# Reading a minibinder's interface with lipoate-protein ligase A

The binder covers a surface made mostly of loops on Thermoplasma lipoate-protein ligase A subunit 2, where nonpolar side chains lie alongside lysines and acidic residues.

Target sequence: MVLNYTMHMMYSKNWKAKKGLIRVTLDLDGNRIKDIHISGDFFMFPEDSINRLEDMLRGSSIEKINDIIRDFYNQGVITPGVEPEDFIQALRVI

Starting minibinder, 89 residues: GIIIKAITANGLDLTLYAEEDHDEGSLDVRVREKGSDEDKYTMLAYPKNKKLYVFARSNGKRKFKSIPASENVTLDDKLKAIADFLETL

Modelled complex:
């Protein structure tokens, strides 16, 4: 019997923002983000904010991504030349 | 738009290739060592929230600092902040 691989999906995406490149790897279990890694060539302050964004996304539904990005930026992160929409696009599964 | 400046920082002869972003009031800077055709640093001077943030990126590593700033941060202010930060790198 062939295993049904559609229950576990890995996505990789690069997104070019005005002043950087966002790289995302998503490990999905259905619509739930099982794991995530965000990297790339962009400026961000405070420096550790990206780990916090990954933690906020890990374990959540993909339907919550926009809300999570909004909450993340409401915490005062500074990303010159990178807008919330850039992270939304980088995280878009479809 | 490209502004070219030769400076010495940390005992190195450096050339700054700077470009203003008038929409954000920021200064994008590429830094090359004399005789090199590769960027040693990619830097940004970014005024926001009454501060001037200075970022540097090299080989995947990121560094930053901020200093207090008025609403009227000049090009010279940004260039000086870039040069001062370079001395610390």
């Amino acid at each position: 019997m062939v295993l049904n691989y559609t229950m576990h999906m890995m996505y990789s995406k690069n997104w070019k923002a005005k002043k950087g490149l966002i790289r995302v790897t998503l490990d999905l279990d259905g619509n739930r983000i099982k794991d995530i890694h965000i990297s790339g060539d962009f400026f961000m302050f405070p420096e550790d904010s990206i780990n916090r964004l990954e933690d906020m996304l890990r374990g959540s539904s993909i339907e919550k991504i926009n809300d999570i990005i909004r909450d993340f930026y409401n915490q005062g992160v500074i990303t010159p030349g990178v807008e919330p929409e850039d992270f939304i696009q980088a995280l878009r599964v479809i | 738009g490209i502004i070219i400046k030769a400076i010495t920082a940390n005992g190195l002869d450096l050339t700054l290739y700077a470009e203003e972003d008038h929409d954000e009031g920021s200064l994008d800077v590429r830094v090359r060592e004399k005789g090199s055709d590769e960027d040693k640093y990619t830097m940004l001077a970014y005024p926001k929230n009454k501060k001037l943030y200075v970022f540097a990126r090299s080989n995947g590593k990121r560094k930053f600092k901020s200093i207090p700033a008025s609403e009227n941060v000049t090009l010279d202010d940004k260039l000086k902040a870039i040069a001062d930060f370079l001395e610390t790198l």

Nothing here has been assayed; all structures and effects on binding are computed predictions. Each mutant is made from, and compared with, the parent, meaning the best design so far. All mutations are in the binder.

## Mutant 1

Q: The starting design has no reliable pose on the target, so the partners of Phe55, in strand 5, are unknown. Is predicted binding lower or higher after Phe55 to Leu?

A: Lower. The mutant also lacks a reliable pose, so contacts cannot explain the drop.

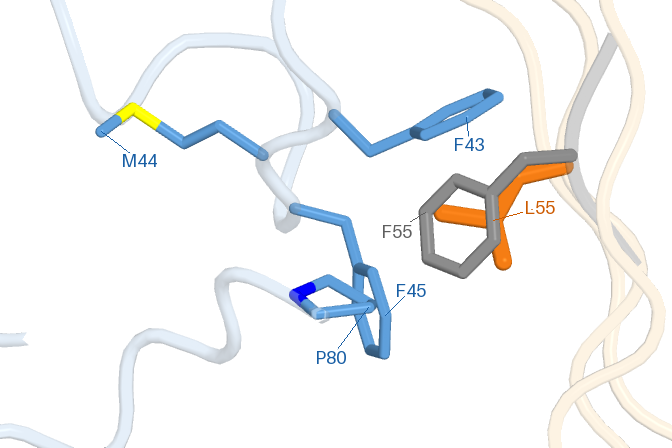
Phe55 to Leu, with the old side chain gray, the new one orange, and target Phe43, Met44, Phe45 and Pro80 blue. Each close-up shows one of several predicted models, with close polar atoms joined by dashes; the text counts only contacts that most of the models share.

## Mutant 2

Q: Ser26, in strand 3, likewise has no known partners. For predicted binding, is Ser26 to Trp an upgrade or a downgrade?

A: Neither; it is a sideways move, and the parent stays. The tryptophan rests against target Lys18, Lys19, Pro80 and Gly81, without evident benefit.

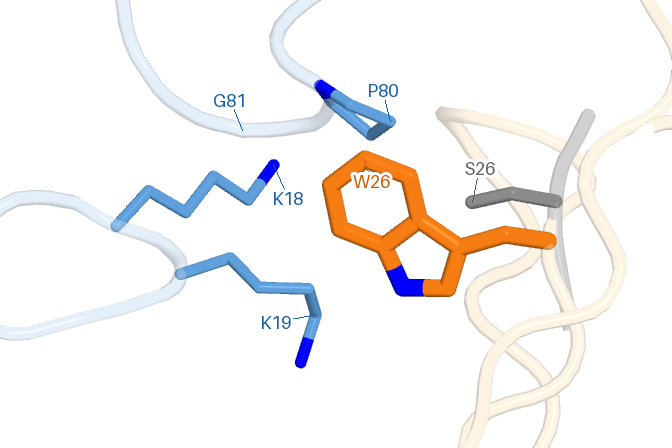
Ser26 to Trp, with target Lys18, Lys19, Pro80 and Gly81.

## Mutant 3

Q: The contacts of Asp21, in strand 2, are also undefined. Does Asp21 to Thr hurt predicted binding?

A: Yes, it suffers. A negative charge is removed, but with neither design convincingly docked, the cause stays open.

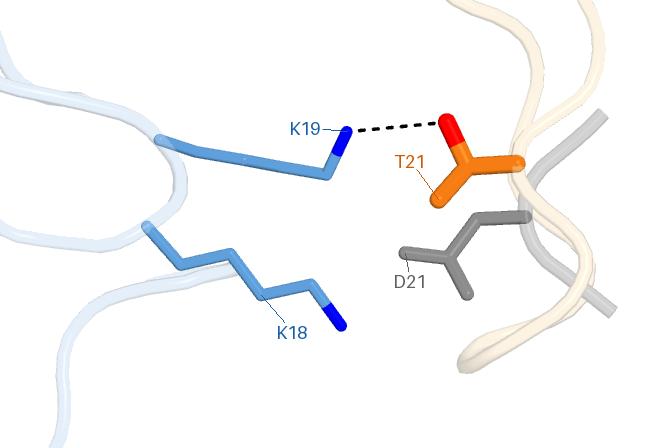
Asp21 to Thr, with target Lys18 and Lys19.

## Mutant 4

Q: Arg62, in strand 6, has no assignable contacts. In which direction, if any, does Arg62 to Gln shift computed binding?

A: Upward, and this mutant becomes the parent. Gln62 lies against target Phe43 and hydrogen-bonds to the backbone of target Met44. A neutral amide suits exposed backbone and may help settle the binder in place.

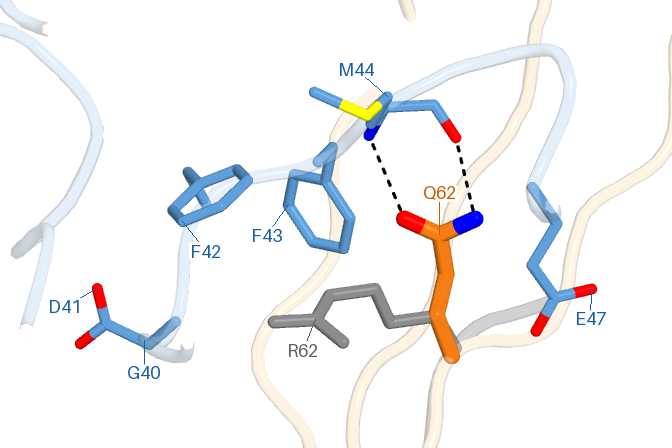
Arg62 to Gln, with target Gly40 through Met44 and Glu47.

## Mutant 5

Q: In this parent, Phe55 nestles against target Phe43, Phe45 and Pro80. If the parent acquires Phe55 to His, which way is binding expected to move?

A: Sharply downward. The binder no longer has a dependable pose. Histidine's smaller, polar ring is probably a poor match for these nonpolar neighbors.

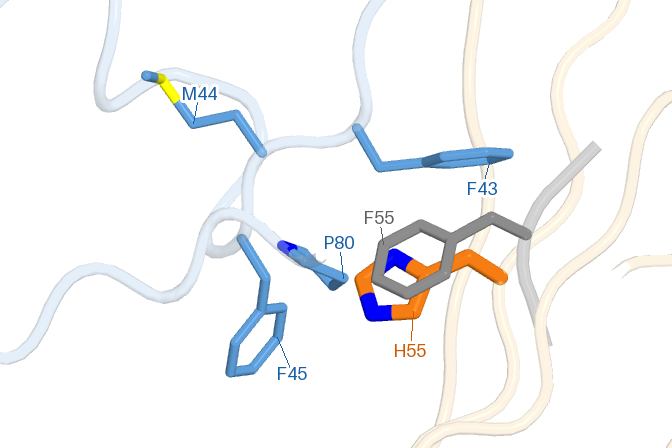
Phe55 to His, with target Phe43, Met44, Phe45 and Pro80.

## Mutant 6

Q: Tyr46, in strand 4, leans on target Ile78 and Pro80. Does Tyr46 to Ile affect binding?

A: It seems to: predicted binding weakens greatly, and the binder's placement becomes uncertain. A short, branched side chain may be unable to cover the surface that the ring spans.

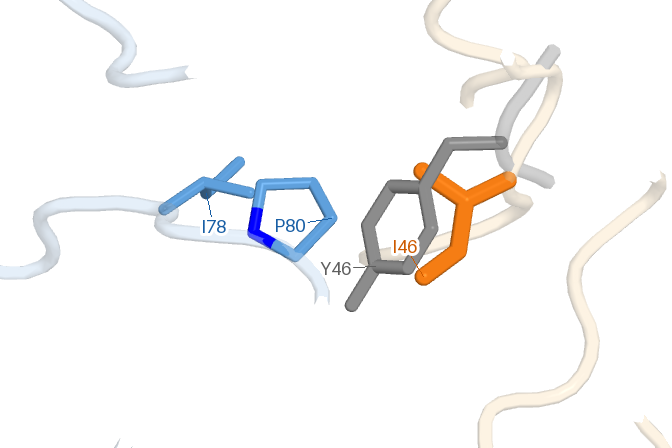
Tyr46 to Ile, with target Ile78 and Pro80.

## Mutant 7

Q: Asp28, in strand 3, forms a salt bridge with target Lys19. Is modelled binding lower or higher after Asp28 to Tyr?

A: Lower. Tyrosine touches target Lys19 and Phe43 but cannot pair charges. Binder Arg57 trades packing on target Asp41 for a salt bridge to it and a hydrogen bond to the Gly40 backbone, while binder Tyr53 and Gln62 lose packing on target Ile78 and Phe43, respectively. The gains apparently fail to offset the losses.

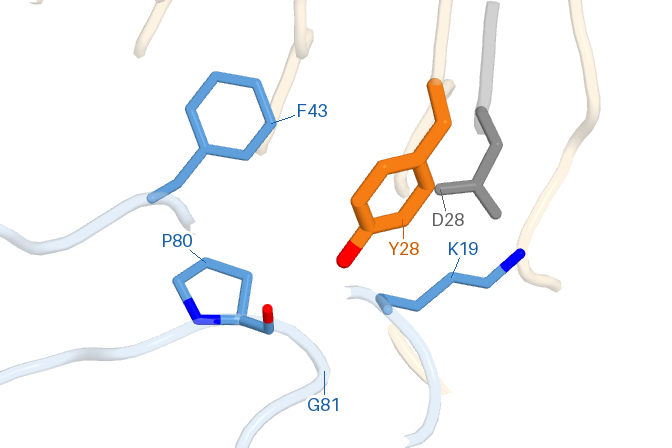
Asp28 to Tyr, with target Lys19, Phe43, Pro80 and Gly81.

## Mutant 8

Q: Ser66, in strand 6, makes no consistent contact with the target. Is Ser66 to Val a predicted upgrade or downgrade?

A: An upgrade, carried forward alongside Gln62. Valine reaches target Phe45, and its methyl groups probably extend the nonpolar contact around that ring.

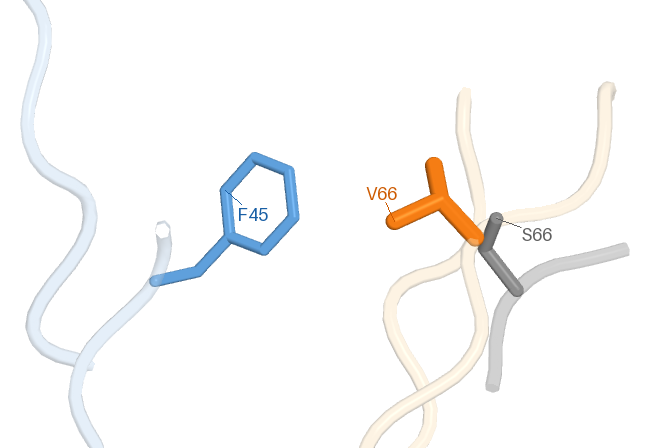
Ser66 to Val, with target Phe45.

## Mutant 9

Q: Phe55 still sits against target Phe43, Phe45 and Pro80. Does Phe55 to Tyr hurt computed binding?

A: Yes, badly, and no trustworthy pose remains. Tyrosine adds only a hydroxyl, which suggests that this spot lacks either the room or a hydrogen-bond partner for it.

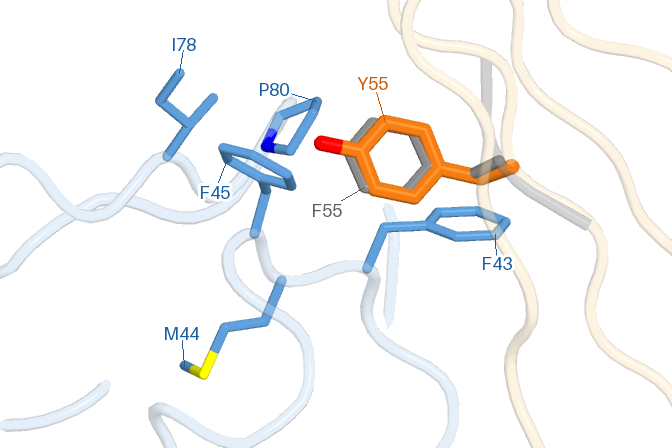
Phe55 to Tyr, with target Phe43, Met44, Phe45, Ile78 and Pro80.

## Mutant 10

Q: With Phe55 touching the same three target residues, in which direction does Phe55 to Asp shift predicted binding?

A: Steeply downward, again without a reliable pose. Aspartate gives up the ring and brings a charge that is probably costly to bury among nonpolar groups.

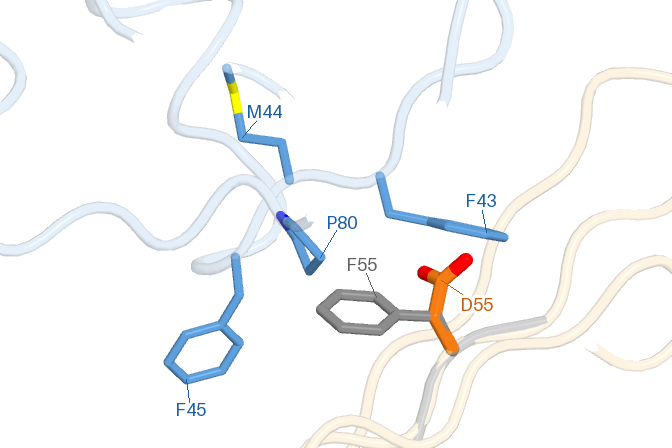
Phe55 to Asp, laid onto the parent's pose, with target Phe43, Met44, Phe45 and Pro80.

## Mutant 11

Q: Gln62 contacts target Phe43 and the Met44 backbone. Should the parent acquire Gln62 to Asn, where would modelled binding move?

A: Probably nowhere, and Gln62 stays. The shorter amide still touches Phe43 and hydrogen-bonds to the target's Phe42 backbone, while binder Arg57 shifts its backbone bond from Phe42 to Gly40. The two arrangements seem comparable.

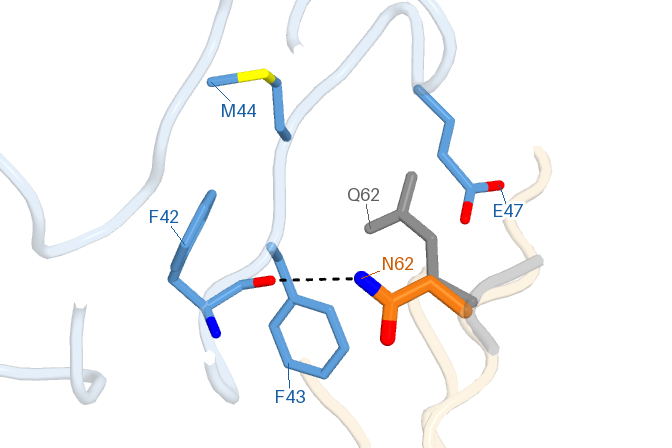
Gln62 to Asn, with target Phe42, Phe43, Met44 and Glu47.

## Mutant 12

Q: Arg57, in strand 5, lies along target Asp41 and Phe43 and hydrogen-bonds to the Phe42 backbone. Does Arg57 to Ala affect predicted binding?

A: It doesn't appear to, and the parent is unchanged. Alanine keeps only the Phe43 contact, and binder Gln62 loses its bond to target Met44. These hydrogen bonds may offer little advantage over bonds to water.

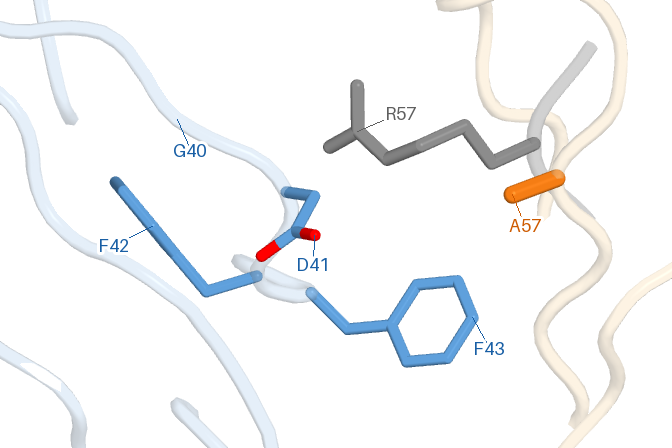
Arg57 to Ala, with target Gly40, Asp41, Phe42 and Phe43.

## Mutant 13

Q: Tyr53, in strand 5, rests on target Phe45 and Ile78. Is computed binding lower or higher after Tyr53 to Trp?

A: Lower. Tryptophan keeps both contacts, but its bulk may disturb the wider fit. Binder Glu24 loses its hydrogen bond to the target's Gly81 backbone and sits near the like charge of target Glu83. Binder Tyr46 and Phe64 also lose contact with target Ile78 and Glu47, respectively.

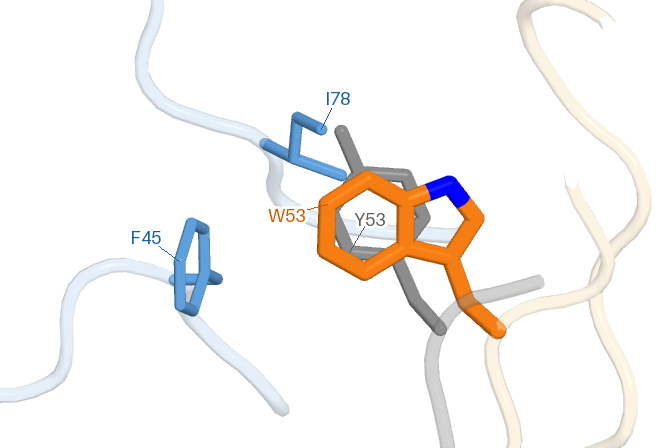
Tyr53 to Trp, with target Phe45 and Ile78.

## Mutant 14

Q: Phe64, in strand 6, touches target Phe45 and Glu47. For predicted binding, is Phe64 to Lys an upgrade or a downgrade?

A: A downgrade. Lysine keeps the Phe45 contact and forms a salt bridge with Glu47, so the contacts alone do not explain it. Accommodating a long, charged side chain may cost more than the bridge returns.

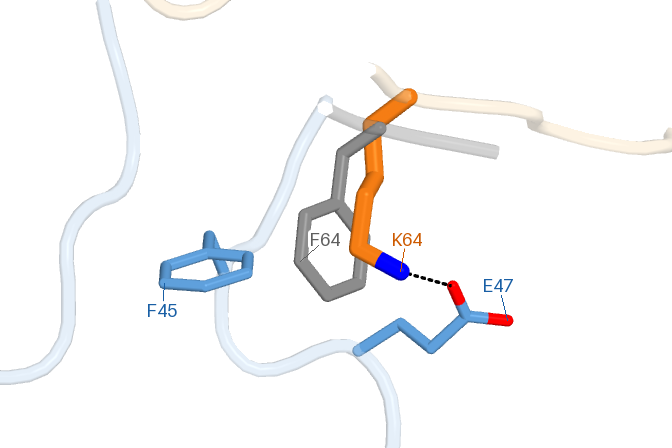
Phe64 to Lys, with target Phe45 and Glu47.

## Mutant 15

Q: Asp21 now forms salt bridges with target Lys18 and Lys19 and packs against the latter. Does Asp21 to Gln hurt modelled binding?

A: Yes, severely. Glutamine only grazes the lysines, and binder Glu24 loses its bond to target Gly81. Binder Asp23 picks up a bridge to Lys18, but this apparently cannot replace a charge that serves both lysines.

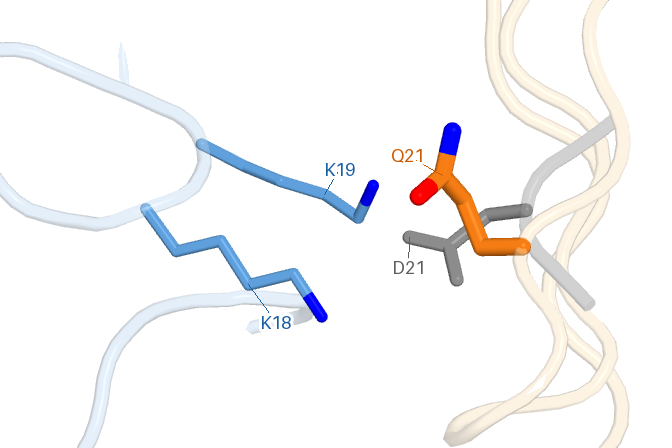
Asp21 to Gln, with target Lys18 and Lys19.

## Mutant 16

Q: Phe64 remains against target Phe45 and Glu47. In which direction, if any, does Phe64 to Ala shift predicted binding?

A: Strongly upward, making this mutant the parent. Alanine keeps both contacts and adds a backbone hydrogen bond with Glu47. Binder Phe55 now also reaches target Met44, and binder Arg57 bonds to the target's Gly40 backbone. Removing bulk probably lets the surfaces sit closer.

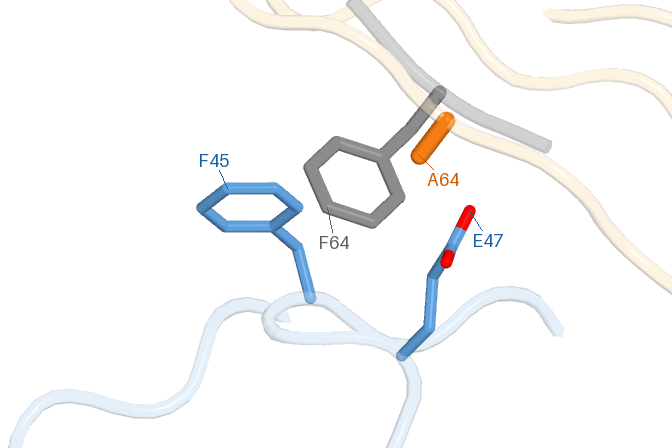
Phe64 to Ala, with target Phe45 and Glu47.

## Mutant 17

Q: Asp28 still pairs with target Lys19. If the parent acquires Asp28 to His, which way is binding expected to move?

A: Far downward. Histidine touches Lys19 without a salt bridge, and binder Asp21 loses its bridge to target Lys18. As with tyrosine here, the missing negative charge is the likely cause.

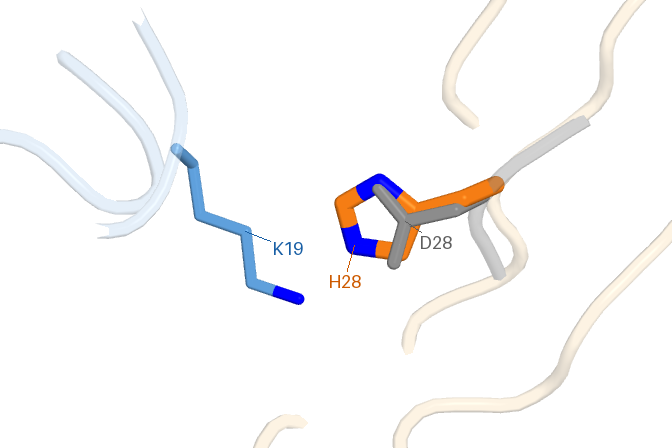
Asp28 to His, with target Lys19.

## What this target wants from a binder

The best design combines Arg62 to Gln, Ser66 to Val and Phe64 to Ala. It has a confidently modelled interface and is predicted to bind far better than the start.

Final sequence: GIIIKAITANGLDLTLYAEEDHDEGSLDVRVREKGSDEDKYTMLAYPKNKKLYVFARSNGKQKAKVIPASENVTLDDKLKAIADFLETL

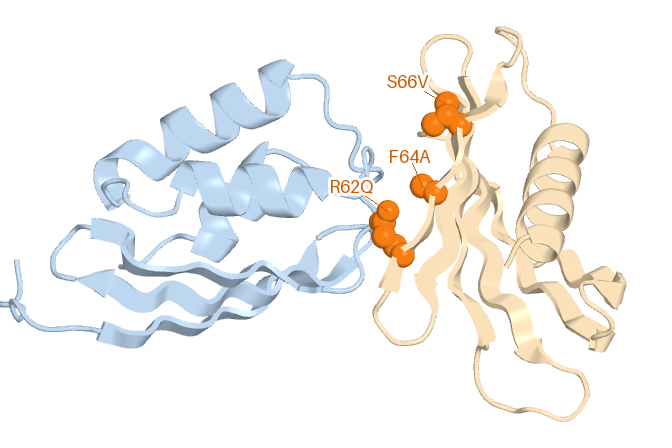
The final complex, with the target pale blue, the binder pale orange, and side chains that differ from the start as orange spheres.

The predictions favor a nonpolar center built on binder Phe55, which meets target Phe43, Met44, Phe45 and Pro80; Leu, His, Tyr and Asp all fare worse there. Around it, they prefer Tyr46 over Ile against target Ile78 and Pro80, and Tyr53 over Trp against target Phe45 and Ile78. Binder Leu44 and Lys48 add packing but are untested.

Facing target Lys18 and Lys19, the predictions favor negative charge, supplied by binder Asp21 and Asp28. Along strand 6, they favor a neutral amide at 62 to meet the target's backbone, a small side chain at 64, and a compact nonpolar one at 66. Binder Arg57 appears replaceable by alanine despite its contacts.

The changes they disfavor are polar groups or a missing ring at 55, loss of the acid at 21 or 28, extra bulk at 53, and a large side chain at 64, even one that adds a salt bridge.